# Fitting a nanobody to an acidic face of thioredoxin

How does a protein grip a surface where acidic side chains lie beside exposed aromatic rings? Carboxylates are costly to take out of water without a polar partner, while rings favor nonpolar company. A thioredoxin from Burkholderiales poses this problem to a nanobody, mostly through its loops.

Target sequence: MNPALDDPDLRALLRATLAATPAGGAVICLCAAWCGTCRAYEPGFRQAAAAHPALAFRWLDVEDDADALGDLDIETFPTLVIGGADGAVRFAGPVLPQPAQITRLLHSLGL

Starting nanobody: QVQLVESGGGLVQAGGSLRLSCAASGSTSGIMALGWYRQAPGKQREVVATSRLYGSTKYADSVKGRFTISRDNDKNTVDLQMNNLKPEDTADYYCRAFKRLTPNRAKTYWGQGTQVTVSS

Computed backbone of the complex, before any changes:
């Protein structure tokens, strides 16, 4: 089941990311180290970050960075969490490992 | 499909020690991480320690140097040795398993919890 956009753990993750890296919004990718799909996705995610310098991009490993996730159970990878500077989550859910879709998704979310 | 059973909780004086144990049974092939979380009254559940099959062990800052996690893959167990216990360690302690199902899917399993109370 996809987490709700008003989930307090998602909001906390977004807000902590923006507190550490002030920006017009954030794009957070949640993955696992053993996930080959994630490993293939990561270079394109970094390229998307370079193409959107006004946004904070953050890569998290759900096992290594468990303290950042609170009680979230992320079970499909990759999963994106995206929100604006207001700290409101605008998207949370699994995505295809196609980095070109990040730009399209940001456009549809007004970022 | 994975069952987790915790044991070893109880009442202990501050400065004391306890050892928690978690036994995993069922379809345990594919468990990539076993760990311990805790939930104090009125607080959200937080990670305490994790043991990854192919990675490093991690500890919450509040327990580093006092708690030690150990995993026995032959017995499918994960233990938490808790030393120099403090009242703030009082919580329900939960075992968690993180199992890989496919290259991009996982499943999380939780135990029923075991209560630890640290009196001053």
């Amino acid at each position: 089941m996809n987490p709700a956009l008003d989930d307090p753990d998602l909001r906390a993750l977004l807000r902590a990311t923006l507190a550490a890296t002030p920006a017009g919004g954030a794009v957070i990718c949640l993955c696992a180290a053993w996930c080959g799909t994630c490993r293939a996705y990561e270079p394109g995610f970094r390229q998307a970050a370079a193409a959107h310098p006004a946004l904070a991009f953050r890569w998290l490993d759900v096992e290594d960075d468990a303290d950042a996730l609170g009680d979230l159970d992320i079970e499909t990878f990759p999963t994106l969490v995206i929100g604006g500077a207001d700290g409101a989550v605008r998207f949370a859910g699994p995505v295809l490992p196609q980095p070109a879709q990040i730009t399209r998704l940001l456009h549809s979310l007004g970022l | 499909q994975v069952q987790l059973v915790e044991s070893g909780g109880g009442l202990v004086q501050a400065g004391g020690s306890l050892r928690l144990s978690c036994a995993a049974s069922g379809s345990t092939s594919g468990i990539m991480a076993l760990g311990w979380y805790r939930q104090a009254p009125g607080k959200q559940r937080e990670v305490v320690a994790t043991s990854r099959l192919y990675g490093s062990t991690k500890y919450a800052d509040s327990v580093k140097g006092r708690f030690t996690i150990s995993r026995d893959n032959d017995k499918n167990t994960v233990d938490l040795q808790m030393n120099n216990l403090k009242p703030e360690d009082t919580a329900d302690y939960y075992c968690r398993a993180f199992k890989r199902l496919t290259p991009n899917r996982a499943k999380t399993y939780w135990g029923q919890g075991t209560q630890v109370t640290v009196s001053s």

All structures and changes in binding here come from prediction, not experiment. Residues are numbered sequentially along each chain, without an antibody numbering scheme.

At the start, the nanobody's M32, F98, R100 and A106 gather around target W34. Its R45 and R52 form salt bridges with target D71 and D64, and its CDR3 backbone hydrogen-bonds to target E75 and F77. Each mutant is built on the running best and compared with it.

## The CDR3 loop

What does T102D do, putting an acid into CDR3? Predicted affinity is essentially unchanged, so the mutation is left behind. Both threonine and aspartate only graze target W34, which suggests that this side chain has little part in the interface.

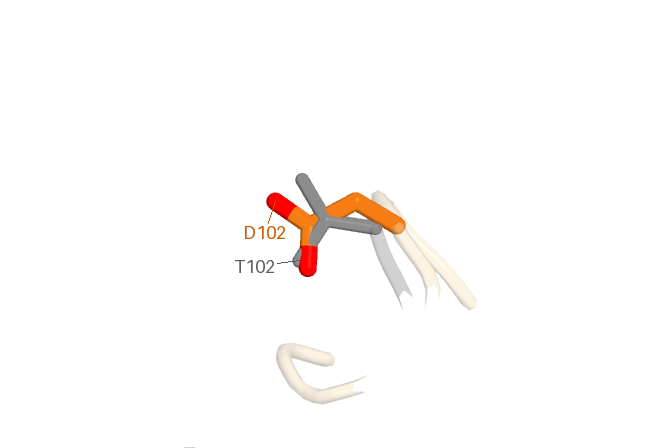
T102D, with the old side chain gray and the new one orange; target residues, blue in these close-ups, are too distant to be drawn here. Here and below, any dashes link polar atoms that lie close in one sampled model; the description keeps to bonds found in a majority of the models.

How does K107Y fare, farther along the loop? It brings a large predicted loss and is dropped. The lysine hardly meets target E75, whereas tyrosine rests against it, and binder R52 gains a salt bridge to target E63. Contact is added, but a positive charge is removed, and lysine may attract this acidic surface even from a distance.

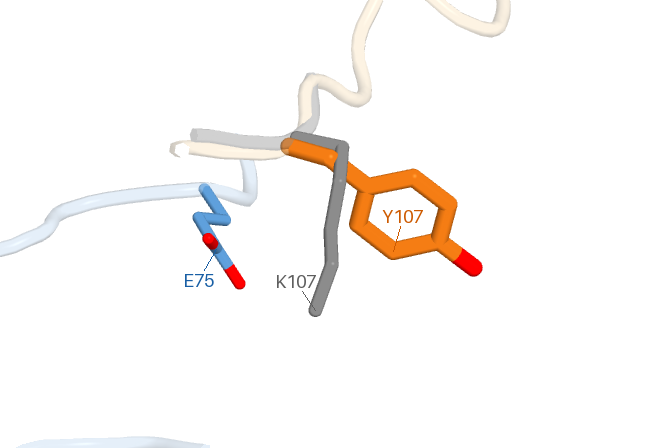
K107Y beside target E75.

What happens when A106Y and T108R enlarge CDR3 together? The pair is predicted to destabilize the complex, and neither stays. Tyrosine extends alanine's contact with target W34 to C35 and F77, while arginine adds a salt bridge to target D73 and a hydrogen bond to the L72 backbone. Elsewhere, binder R45 loses target D71, and binder E46 approaches the like-charged target D67. The local gains may come at the price of shifting the whole nanobody.

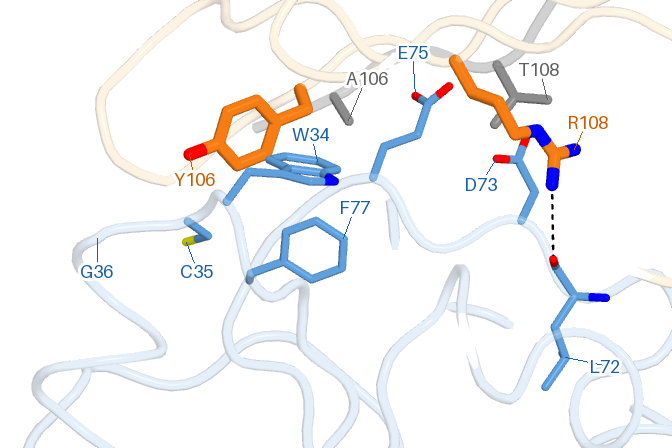
A106Y and T108R with target W34, C35, L72, D73, E75 and F77.

What about F98W with R100I, both in CDR3? By the model, this mutant is far less likely to bind, and it is discarded. Binder F98 had nestled among target W34, V62, E63 and F77, with binder R100 against W34. The mutant cannot be placed reliably, so its contacts are unknown. A bulkier ring or a lost charge could each be responsible.

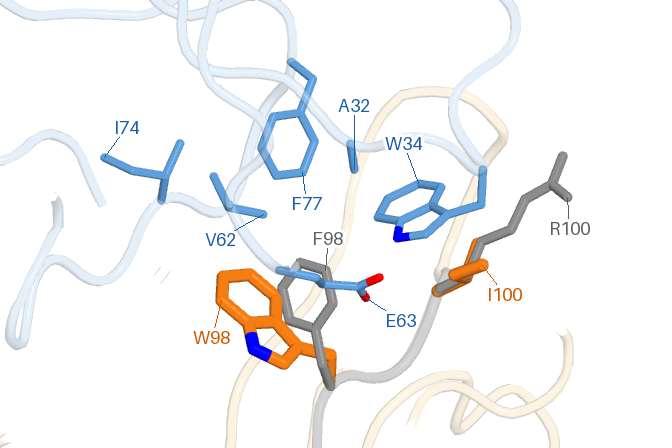
F98W and R100I with target W34, V62, E63, I74 and F77.

## CDR2 and the CDR3 backbone

Does R52K matter, exchanging one positive side chain for another in CDR2? It gives a predicted gain and becomes the running best. Lysine keeps arginine's salt bridge to target D64 and its packing on E63, and now also lies against D64. Its slimmer tip may fit these neighboring acids more comfortably than a broad guanidinium group.

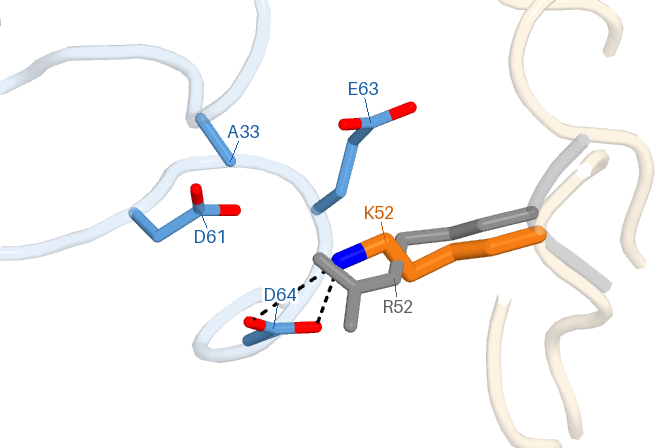
R52K near target D61, E63 and D64.

What follows from pairing N104K with K107V in CDR3? Predicted affinity is much lower, and both are rejected. Position 104 keeps its backbone-to-backbone hydrogen bond with target F77, but the additional bond that asparagine made to that backbone disappears. Valine at 107, like lysine, only brushes target E75. Either mutation could be costly, and with net charge unchanged, the result suggests that placement matters as well as total charge.

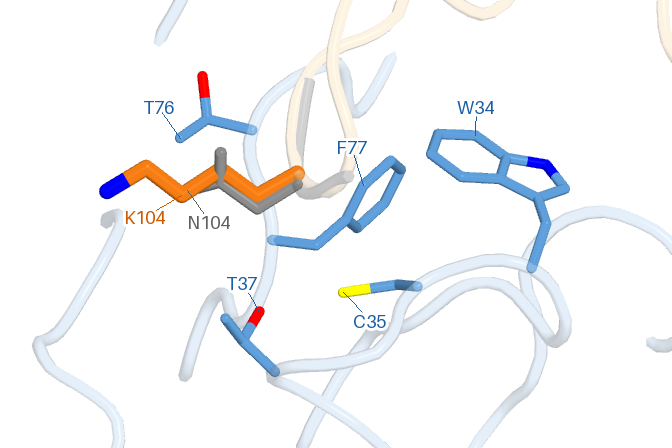
N104K with target W34, C35, T37, T76 and F77.

How does A106I do on its own? It underperforms in silico, so alanine stays. Isoleucine preserves the backbone bond to target E75 and the contact with W34, adding packing on E75 and F77. Binder R96 and T108 gain hydrogen bonds, but binder F98 loses target W34, V62 and F77. The larger side chain appears to crowd its neighbor out.

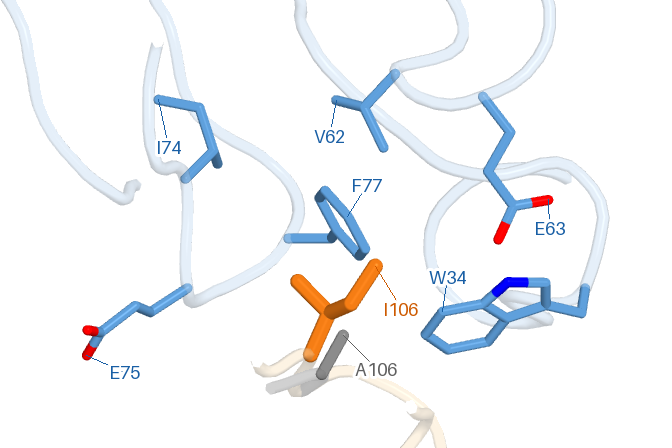
A106I among target W34, V62, E63, I74, E75 and F77.

And F98Y combined with T108P, also in CDR3? The result is a predicted loss, and neither is kept. Tyrosine gains a hydrogen bond to the backbone of target I74 but gives up phenylalanine's contact with W34. Proline packs against target D73 and E75, yet the backbone bond from 108 to E75 is gone, as expected of a residue with no amide hydrogen. Binder Q44 also loses its bond to target D9. The two mutations' effects cannot be separated.

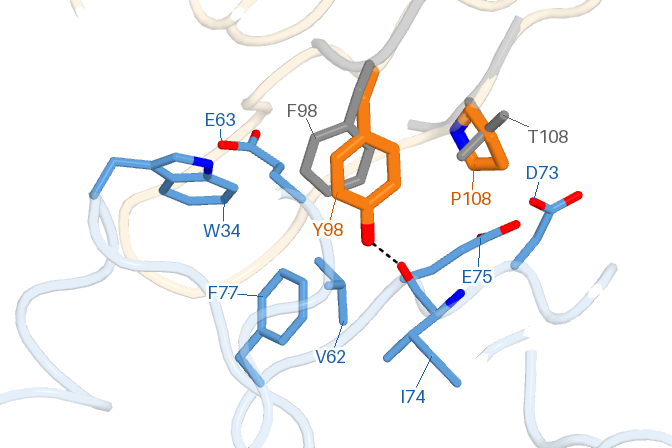
F98Y and T108P with target W34, V62, E63, D73, I74, E75 and F77.

## CDR1

What does A33L do in CDR1? It is predicted to stabilize the complex and joins K52 in the running best. Both alanine and leucine touch target E63, while binder K52 stops packing there and binder Q44 loses its bond to target D9. The contacts do not readily explain the gain, though leucine may better cover the nonpolar stem of the glutamate.

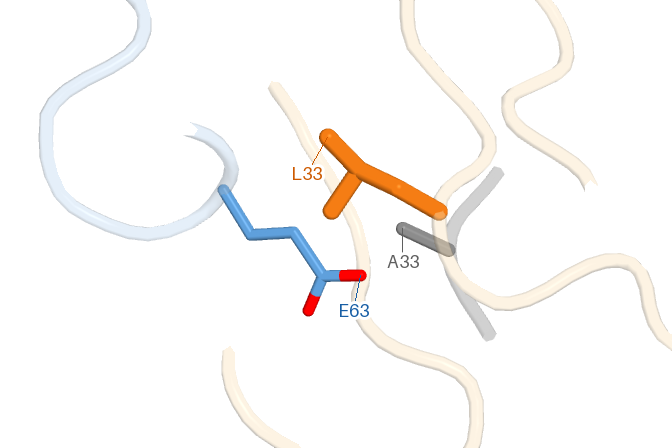
A33L beside target E63.

What of M32L, one position earlier? This mutant underperforms badly in silico, and methionine is retained. Either residue sits against target W34, so the contacts leave the drop unexplained. Perhaps methionine's flexible, sulfur-containing chain follows the indole ring in a way that branched leucine cannot.

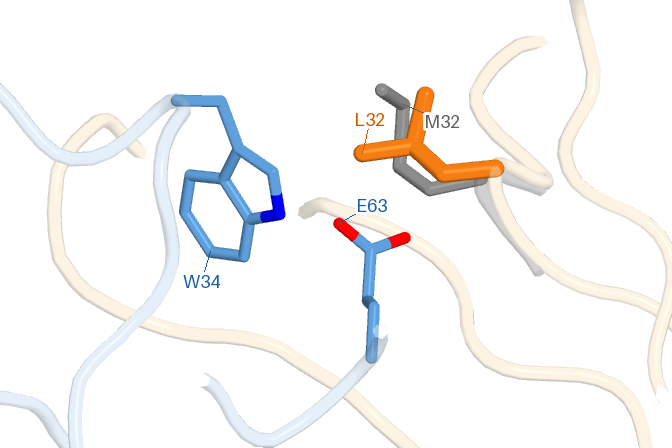
M32L with target W34 and E63.

## Around the target's tryptophan and neighboring acids

Does T102H, a ring in CDR3, make a difference? Predicted affinity holds about level, and the running best stands. Histidine, like threonine and aspartate, makes only glancing contact with target W34, again suggesting a tolerant position.

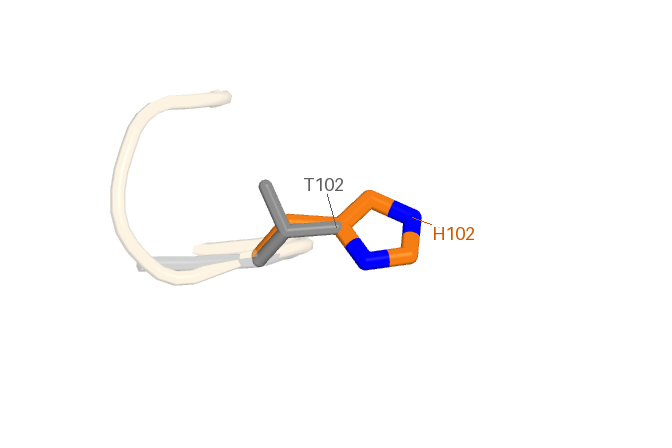
T102H, with no target residue near enough to be drawn.

How does A106V, a smaller step up from alanine, compare? It is less likely to bind, by the model, and is set aside. Valine keeps the backbone bond to target E75 and adds packing on E75 and F77 to alanine's contact with W34. Despite new hydrogen bonds from binder R96, binder F98 loses target W34 and E63, and binder V47 loses target A66. As with isoleucine, added bulk seems to displace F98.

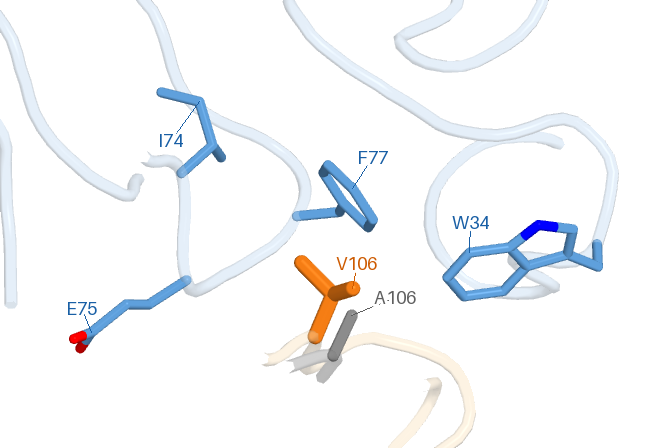
A106V with target W34, I74, E75 and F77.

What comes of Y54D in CDR2 together with F98L in CDR3? Predicted affinity is higher, and both enter the running best. Neither residue at 54 has a lasting contact with the target. Leucine at 98 keeps target W34 and V62 but releases E63 and F77. Binder A106 now reaches F77, binder N104 bonds to target T37, and binder K52 regains its packing on E63, although binder V47 and K58 lose some packing. A smaller residue at 98 may let the loop settle, but Y54D could contribute too.

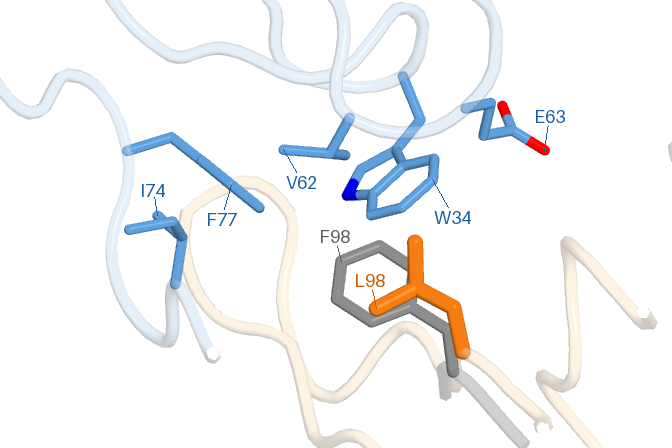
F98L among target W34, V62, E63, I74 and F77.

What does P103F do within CDR3? There is no clear predicted gain or loss, so proline remains. Proline skims target W34, C35 and F77, whereas phenylalanine packs against T37. Meanwhile binder L98 loses target W34 and V62, and binder N104 loses its bond to T37. The new packing may simply offset what it disturbs.

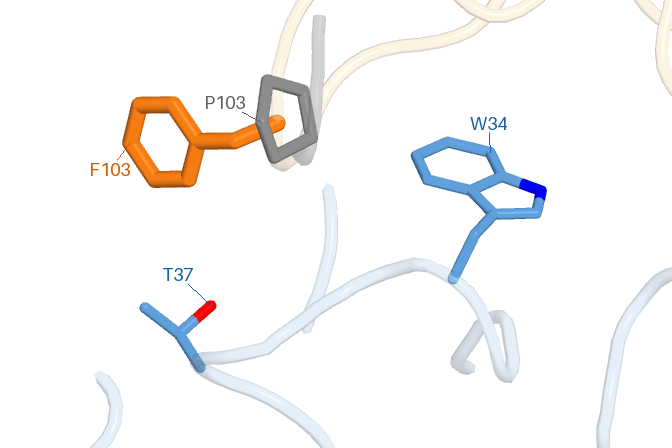
P103F near target W34 and T37.

What if K52R restores the CDR2 arginine while K107L alters CDR3? The combination is predicted to destabilize the complex and is not adopted. Arginine forms salt bridges with target E63 as well as D64, and leucine, like lysine, scarcely reaches target E75. Either could account for the loss: lysine outperformed arginine at 52 earlier, and every mutant lacking K107 has fared worse in silico.

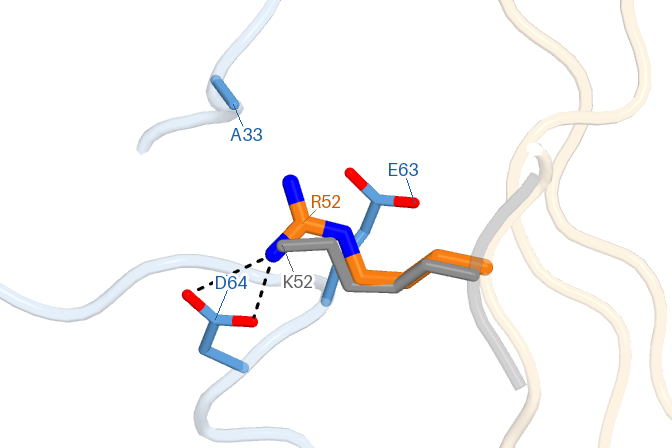
K52R beside target A33, E63 and D64.

How does R100Y fare in CDR3? Predicted affinity is lower, so arginine stays. Tyrosine still lies against target W34, but binder N104 loses its bond to target T37 and one to the F77 backbone. Arginine may offer the indole a cation–π interaction or help hold the loop in shape, roles that a neutral ring could fill less well.

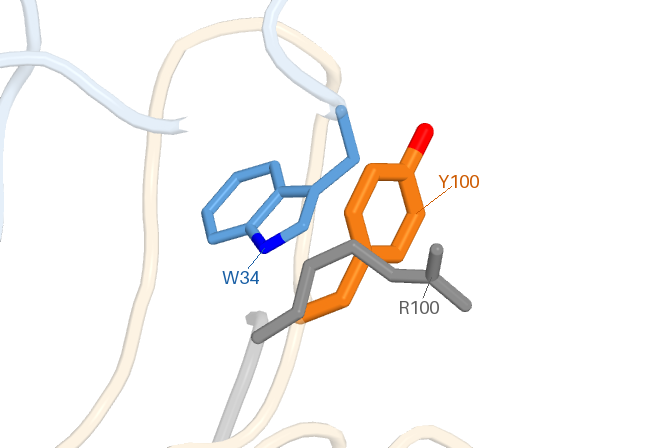
R100Y against target W34.

## The interface as a whole

The best design overall carries A33L, R52K, Y54D and F98L. It far outperforms the starting nanobody in silico, and its interface is predicted with confidence.

Final nanobody: QVQLVESGGGLVQAGGSLRLSCAASGSTSGIMLLGWYRQAPGKQREVVATSKLDGSTKYADSVKGRFTISRDNDKNTVDLQMNNLKPEDTADYYCRALKRLTPNRAKTYWGQGTQVTVSS

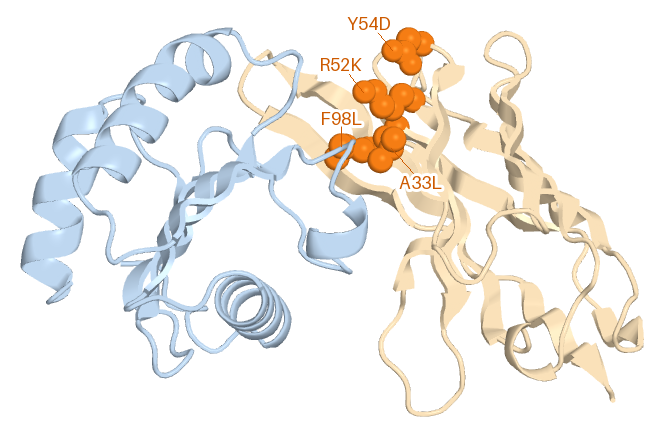
The final complex, with the target pale blue, the nanobody pale orange and side chains that differ from the start as orange spheres.

So what does this thioredoxin want? Around target W34, the predictions favor methionine at binder position 32, arginine at 100 and a modest hydrophobic residue at 98, though leucine there was tested only alongside D54. At target E63 and D64, they favor leucine at 33 and lysine at 52. Binder K58 bonds to the D64 backbone, while framework Q44, R45 and V47 meet target D9, D71 and D67, contacts that no mutation tests directly.

Along target E75 and F77, the favored CDR3 keeps its backbone hydrogen bonds, with asparagine at 104, a small alanine at 106 and lysine at 107, despite how little that lysine touches. Positions 102 and 103 appear more forgiving. The predictions argue against added bulk at 106, against neutral replacements for R100 or K107, and against seeking a new contact at the expense of its neighbors.